Researcher: The target is a bacterial MaoC-like domain-containing protein.

Target sequence: MERSKLSVETGKTYYFEDLELGMDASVSKSVTMEDIEKFASVSGDYNPVHLDREYAAGTIFKDVIAHGLLTASYISTVFGMKMPGPGAIYVAQSLNFKAPVRVGDEVLARVVVVDLMPAKRRARFDCICTVNGKVVLDGEAIMMVPARPE

Starting binder: SRAMAAKLEAQRKELVAMLKRSEELMEELGVYTDEAMNLKAKFKALLFDFADAERAYAKTGDEKYYEEGQKLYDEAVAIFKKHVAVVKRNA

Modeller: All structures and outcomes here come from computation, with no experimental measurement.

Researcher: What happens with Glu23Asp in the binder's first helix, plus Phe48Ile and Arg55Tyr in its second?

Modeller: This candidate is a far poorer predicted binder. Originally, Glu23 forms a salt bridge with target Arg124, Phe48 rests against target Asp24, Arg110, Val111, Val112 and Ile128, and Arg55 pairs with target Asp24. The candidate cannot be placed reliably, and no single swap can be blamed.

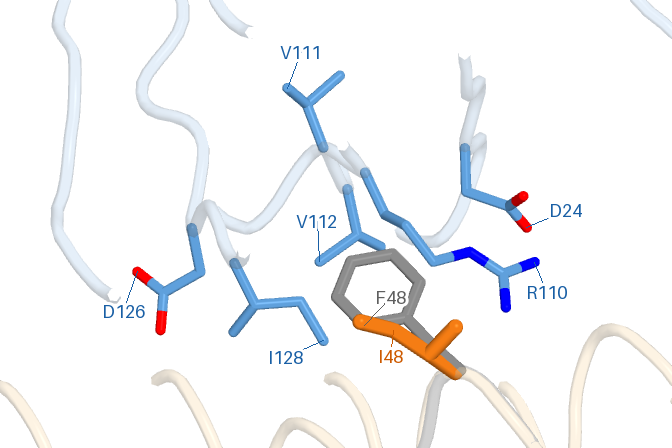
Phe48Ile overlaid on the parent's pose, with the old side chain gray, the new one orange, and target residues including Val112 and Ile128 blue. These views use one predicted model apiece and draw its polar contacts as dashes; only those that persist from model to model count as bonds in the text.

Researcher: And Ala41Thr, in the second helix?

Modeller: Predicted affinity is higher. Alanine only grazes target Lys98, Val135 and Asp138. Threonine, offering both a methyl and a hydroxyl, settles against the latter two and hydrogen-bonds to Asp138, which probably explains the gain. This becomes the parent sequence.

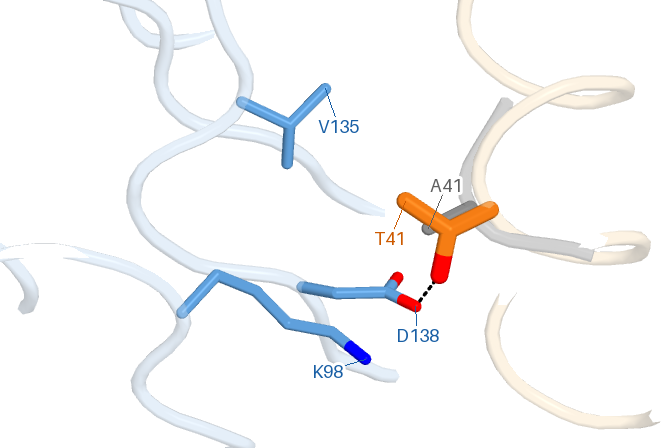
Ala41Thr with target Lys98, Val135 and Asp138.

Researcher: What about Phe48Trp?

Modeller: It is predicted to be severely damaging. Phenylalanine fits against the target's strands at Arg110, Val111, Val112 and Ile128. With tryptophan, no dependable binding arrangement emerges, perhaps because the double ring is too large.

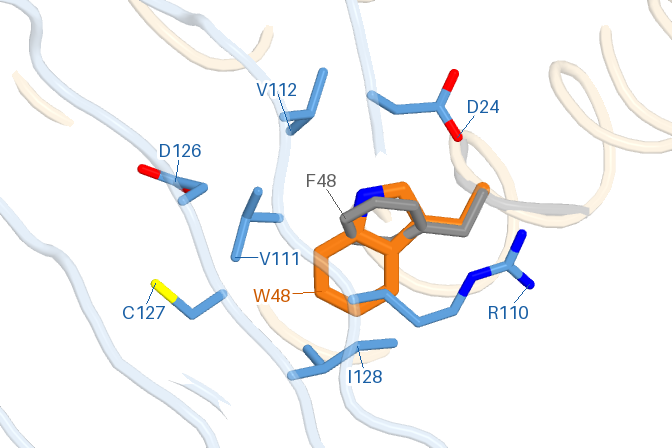
Phe48Trp overlaid on the parent's pose, with target Arg110, Val111, Val112 and Ile128.

Researcher: How does Ala58Val fare, further along that helix?

Modeller: Predicted affinity is about the same. Alanine brushes target Leu6, while valine lies against both Leu6 and Met1. The added contact brings no clear benefit, so the parent keeps alanine.

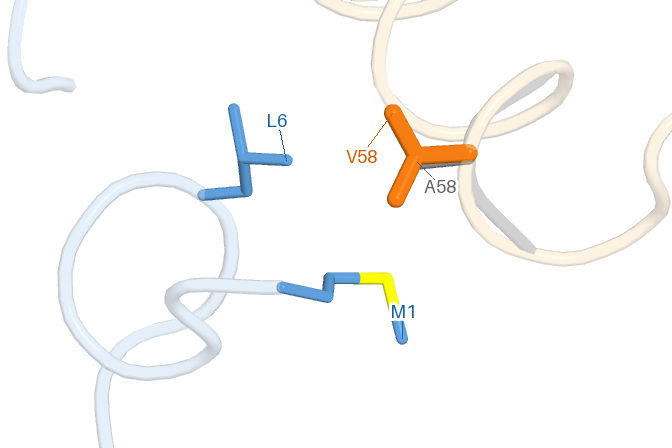
Ala58Val with target Met1 and Leu6.

Researcher: And Glu54Arg, one turn back?

Modeller: The swap is predicted to be tolerated, but is not kept. Position 54 loses its contact with target Leu6, and binder Arg55 loses its hydrogen bond to that residue's backbone. Binder Arg12 gains contacts with target Leu21 and Gly22, possibly compensating.

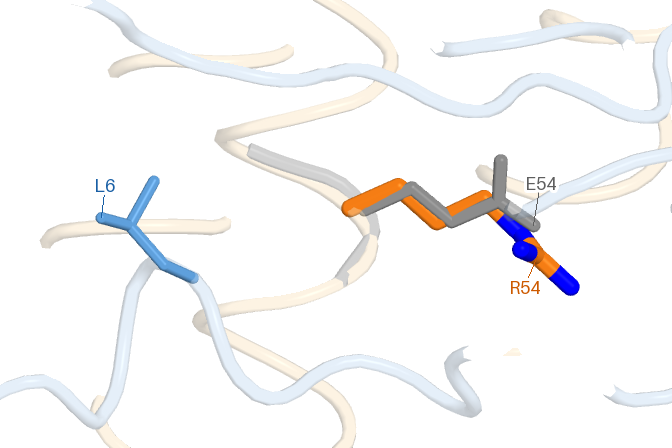
Glu54Arg with target Leu6.

Researcher: What if Glu54Arg comes with Leu47Arg and Asp52Leu, on the same helix?

Modeller: Predicted affinity is much lower, and the complex is uncertain. The swaps remove Leu47, which touches target Val112, and Asp52, which forms a salt bridge with target Arg110. Since Glu54Arg alone is tolerated, one or both of these is the likelier cause.

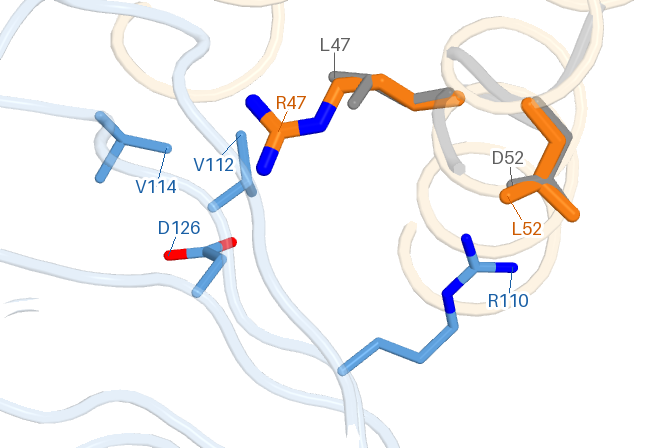
Asp52Leu and Leu47Arg overlaid on the parent's pose, with target Arg110, Val112, Val114 and Asp126.

Researcher: What does Leu19Trp do in the first helix?

Modeller: It makes a far poorer predicted binder. Leucine nestles against target Val114 and Asp126. Tryptophan may be too bulky there, though without a trustworthy placement its contacts are unknown.

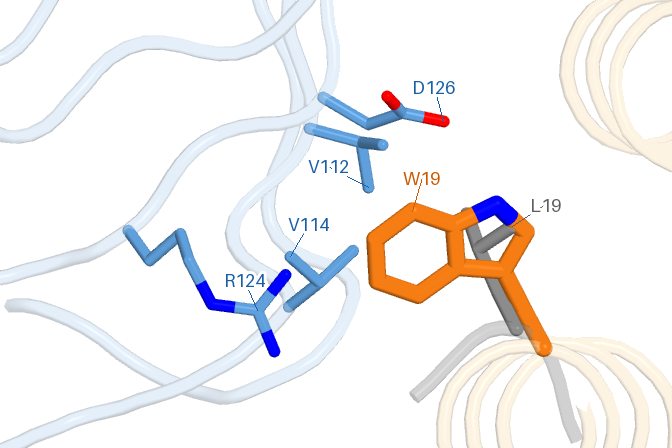
Leu19Trp with target Val112, Val114, Arg124 and Asp126.

Researcher: And Glu54Thr?

Modeller: This is an equally good predicted binder, more or less, and the parent stays. Threonine preserves the contact with target Leu6, suggesting that glutamate's charge is dispensable.

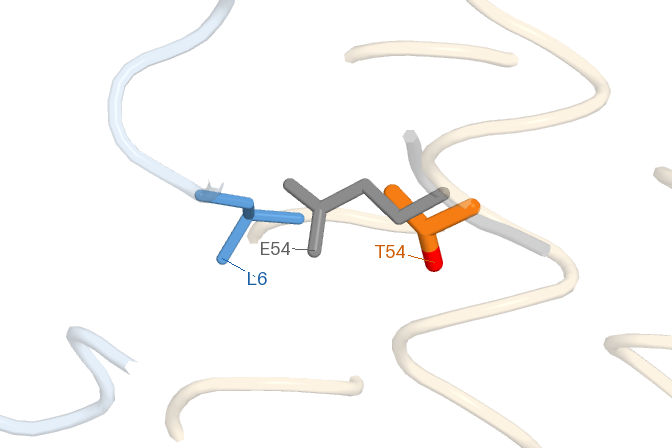
Glu54Thr with target Leu6.

Researcher: How about Glu54Pro?

Modeller: That is predicted to be damaging. Binder positions 54 and 55 lose interactions with target Leu6, but that also happens with the tolerated arginine. More likely, proline, lacking a backbone hydrogen-bond donor, disturbs the helix. Binder Val16 and Leu47 also lose touch with target Val114 and Val112, respectively.

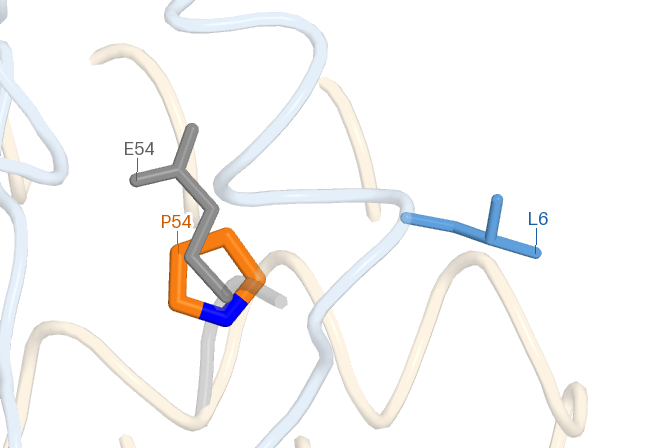
Glu54Pro with target Leu6.

Researcher: What comes of reversing a first-helix charge with Glu23Arg?

Modeller: Predicted affinity is much higher, making this the parent sequence. Glutamate pairs with target Arg124 but sits near the target's acidic Asp126 and Glu140. Arginine gives up that salt bridge and lies against Arg124 despite their shared charge. Relief from the acids' repulsion plausibly outweighs those costs.

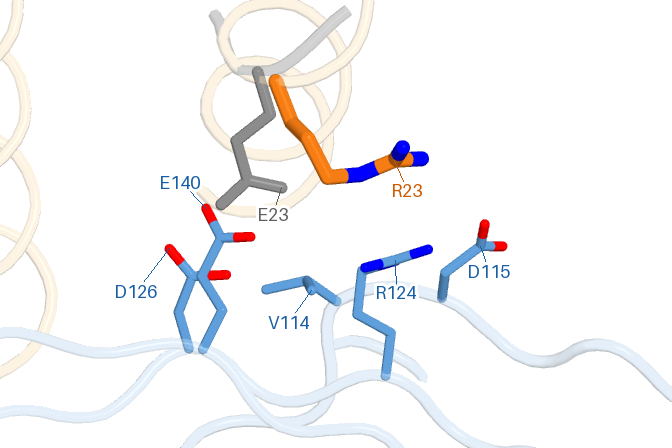
Glu23Arg with target Asp115, Arg124, Asp126 and Glu140.

Researcher: And Met4Leu in the first helix, with Lys40Arg and Ala45Asp in the second?

Modeller: Together they are predicted to be tolerated, leaving the parent unchanged. Neither residue at position 4 steadily contacts the target. Arg40 keeps lysine's salt bridge to target Glu140 and adds one to Asp126. Asp45 meets target Ile128 and Val135 more fully than alanine, but a charge against hydrophobic residues could offset any gain.

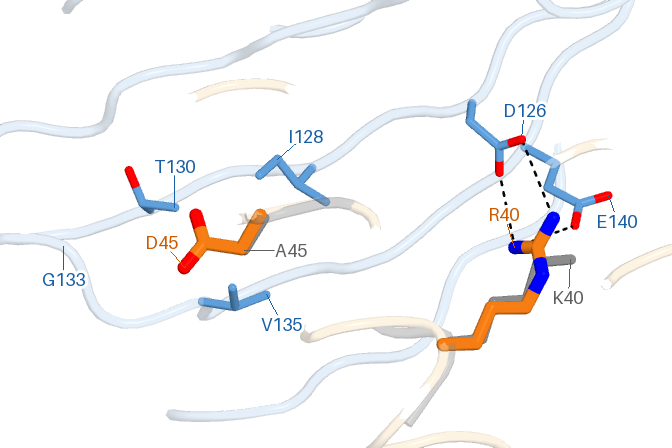
Ala45Asp and Lys40Arg with target Asp126, Ile128, Val135 and Glu140.

Researcher: What about Leu19Lys, Lys40Ile and Glu54Lys together?

Modeller: The candidate is a much poorer predicted binder. Lys19 gains a salt bridge to target Asp126 but loses leucine's contact with Val114. Ile40 cannot pair with target Glu140, Lys54 leaves target Leu6, and binder Asn38 loses its hydrogen bond to target Lys98. The swaps' individual effects cannot be separated.

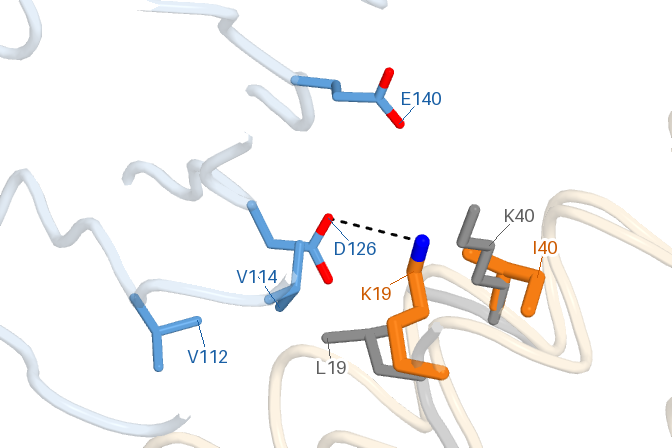
Leu19Lys and Lys40Ile with target Val114, Asp126 and Glu140.

Researcher: How does Phe48Tyr compare?

Modeller: Predicted affinity is far lower. The ring keeps its neighbours and adds hydrogen bonds to target Val112 and Asp126. However, binder Asn38, Lys40 and Lys44 lose contacts with target Lys98, Glu140 and Ile128, respectively. Accommodating the hydroxyl may shift the helix.

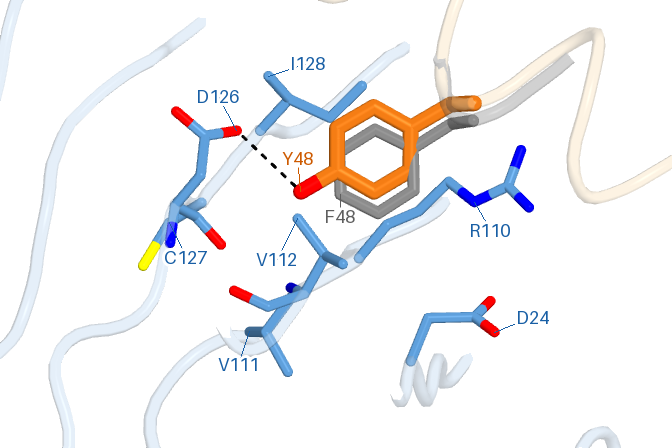
Phe48Tyr with target Arg110, Val112, Asp126 and Ile128.

Researcher: And Lys40Glu?

Modeller: This reversal is predicted to be highly damaging. The salt bridge to target Glu140 disappears, and the new acid sits near target Asp126, where repulsion is likely. Binder Arg23 also parts from target Arg124.

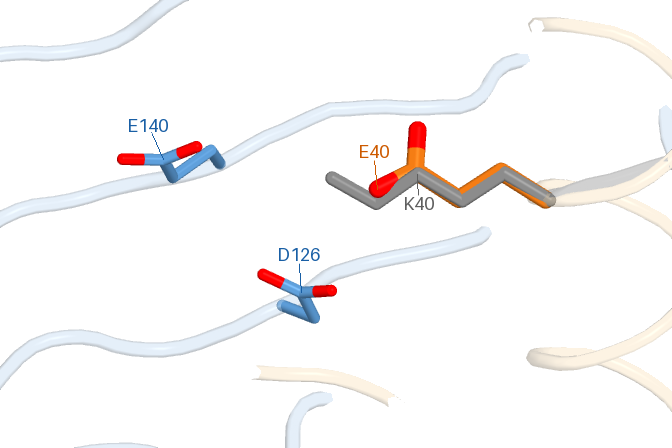
Lys40Glu with target Asp126 and Glu140.

Researcher: What does Ala51Val do in the second helix?

Modeller: It leaves predicted affinity essentially unchanged and is not carried forward. Alanine skims target Asp24, and valine makes only glancing contact with Asp24 and Arg110. Binder Leu47 loses contact with target Val112.

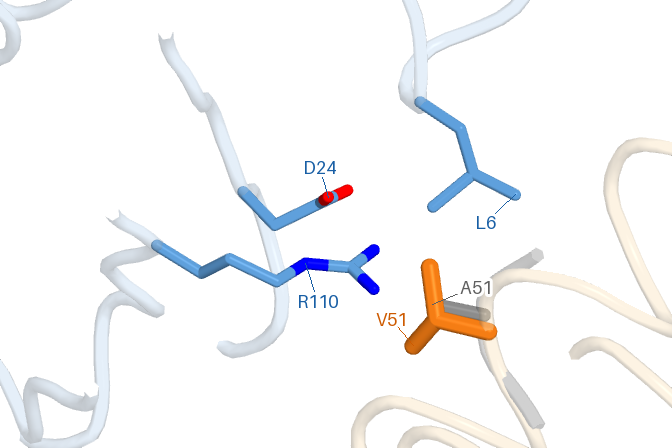
Ala51Val with target Leu6, Asp24 and Arg110.

Researcher: And Lys13Leu in the first helix, with Lys40Arg and Ala51Ile?

Modeller: The combination is predicted to be advantageous, and all three are kept. Leu13 lightly touches target Leu21 and Gly22, where lysine has no lasting contact. Arg40 bridges to target Asp126 as well as Glu140, and Ile51 rests against target Asp24, which alanine hardly reaches. Binder Lys44 gains a hydrogen bond to the backbone of target Cys127, while binder Leu47 and Glu54 lose their contacts. No one swap can take the credit.

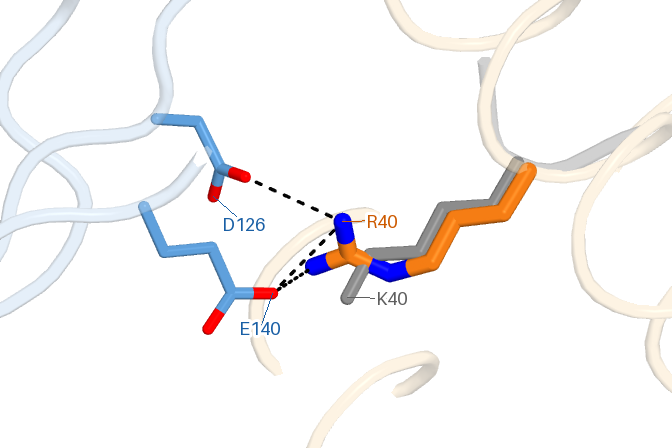
Lys40Arg with target Asp126 and Glu140.

Researcher: Which candidate is best overall?

Modeller: That one, a far better predicted binder than the start, with a confidently modelled interface. It carries Lys13Leu, Glu23Arg, Lys40Arg, Ala41Thr and Ala51Ile: SRAMAAKLEAQRLELVAMLKRSRELMEELGVYTDEAMNLRTKFKALLFDFIDAERAYAKTGDEKYYEEGQKLYDEAVAIFKKHVAVVKRNA

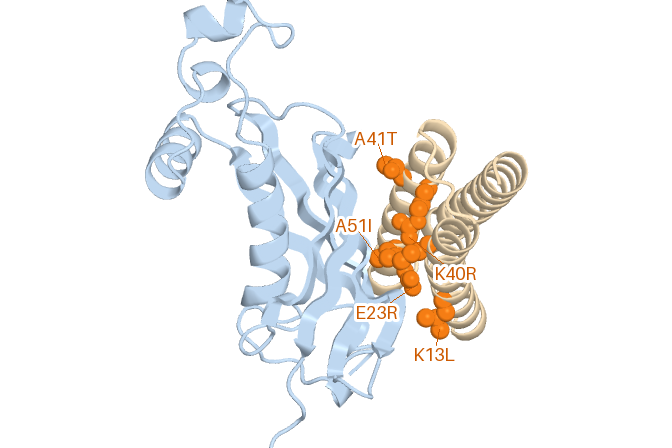
The final complex, with the target pale blue, the binder pale orange, and side chains that differ from the start as orange spheres.

Researcher: So what does this target want from a binder?

Modeller: The predictions favor positive side chains facing the target's acidic strand residues. In the final design, binder Lys20 and Arg23 pair with target Asp115, Arg40 with target Asp126 and Glu140, and Lys44 with target Asp126 and Asp138. Threonine at binder position 41 adds a hydrogen bond to Asp138.

They also favor closely fitting hydrophobic residues: binder Leu19 against target Val114, and binder Phe48 against target Val111, Val112 and Ile128. Nearby, binder Asp52 and Arg55 complement target Arg110 and Asp24. Binder positions 51, 54 and 58 allow some variety.

The predictions argue against an acid at binder position 23 or 40, tryptophan at 19, proline at 54, and enlarging Phe48, even by a hydroxyl that makes new hydrogen bonds.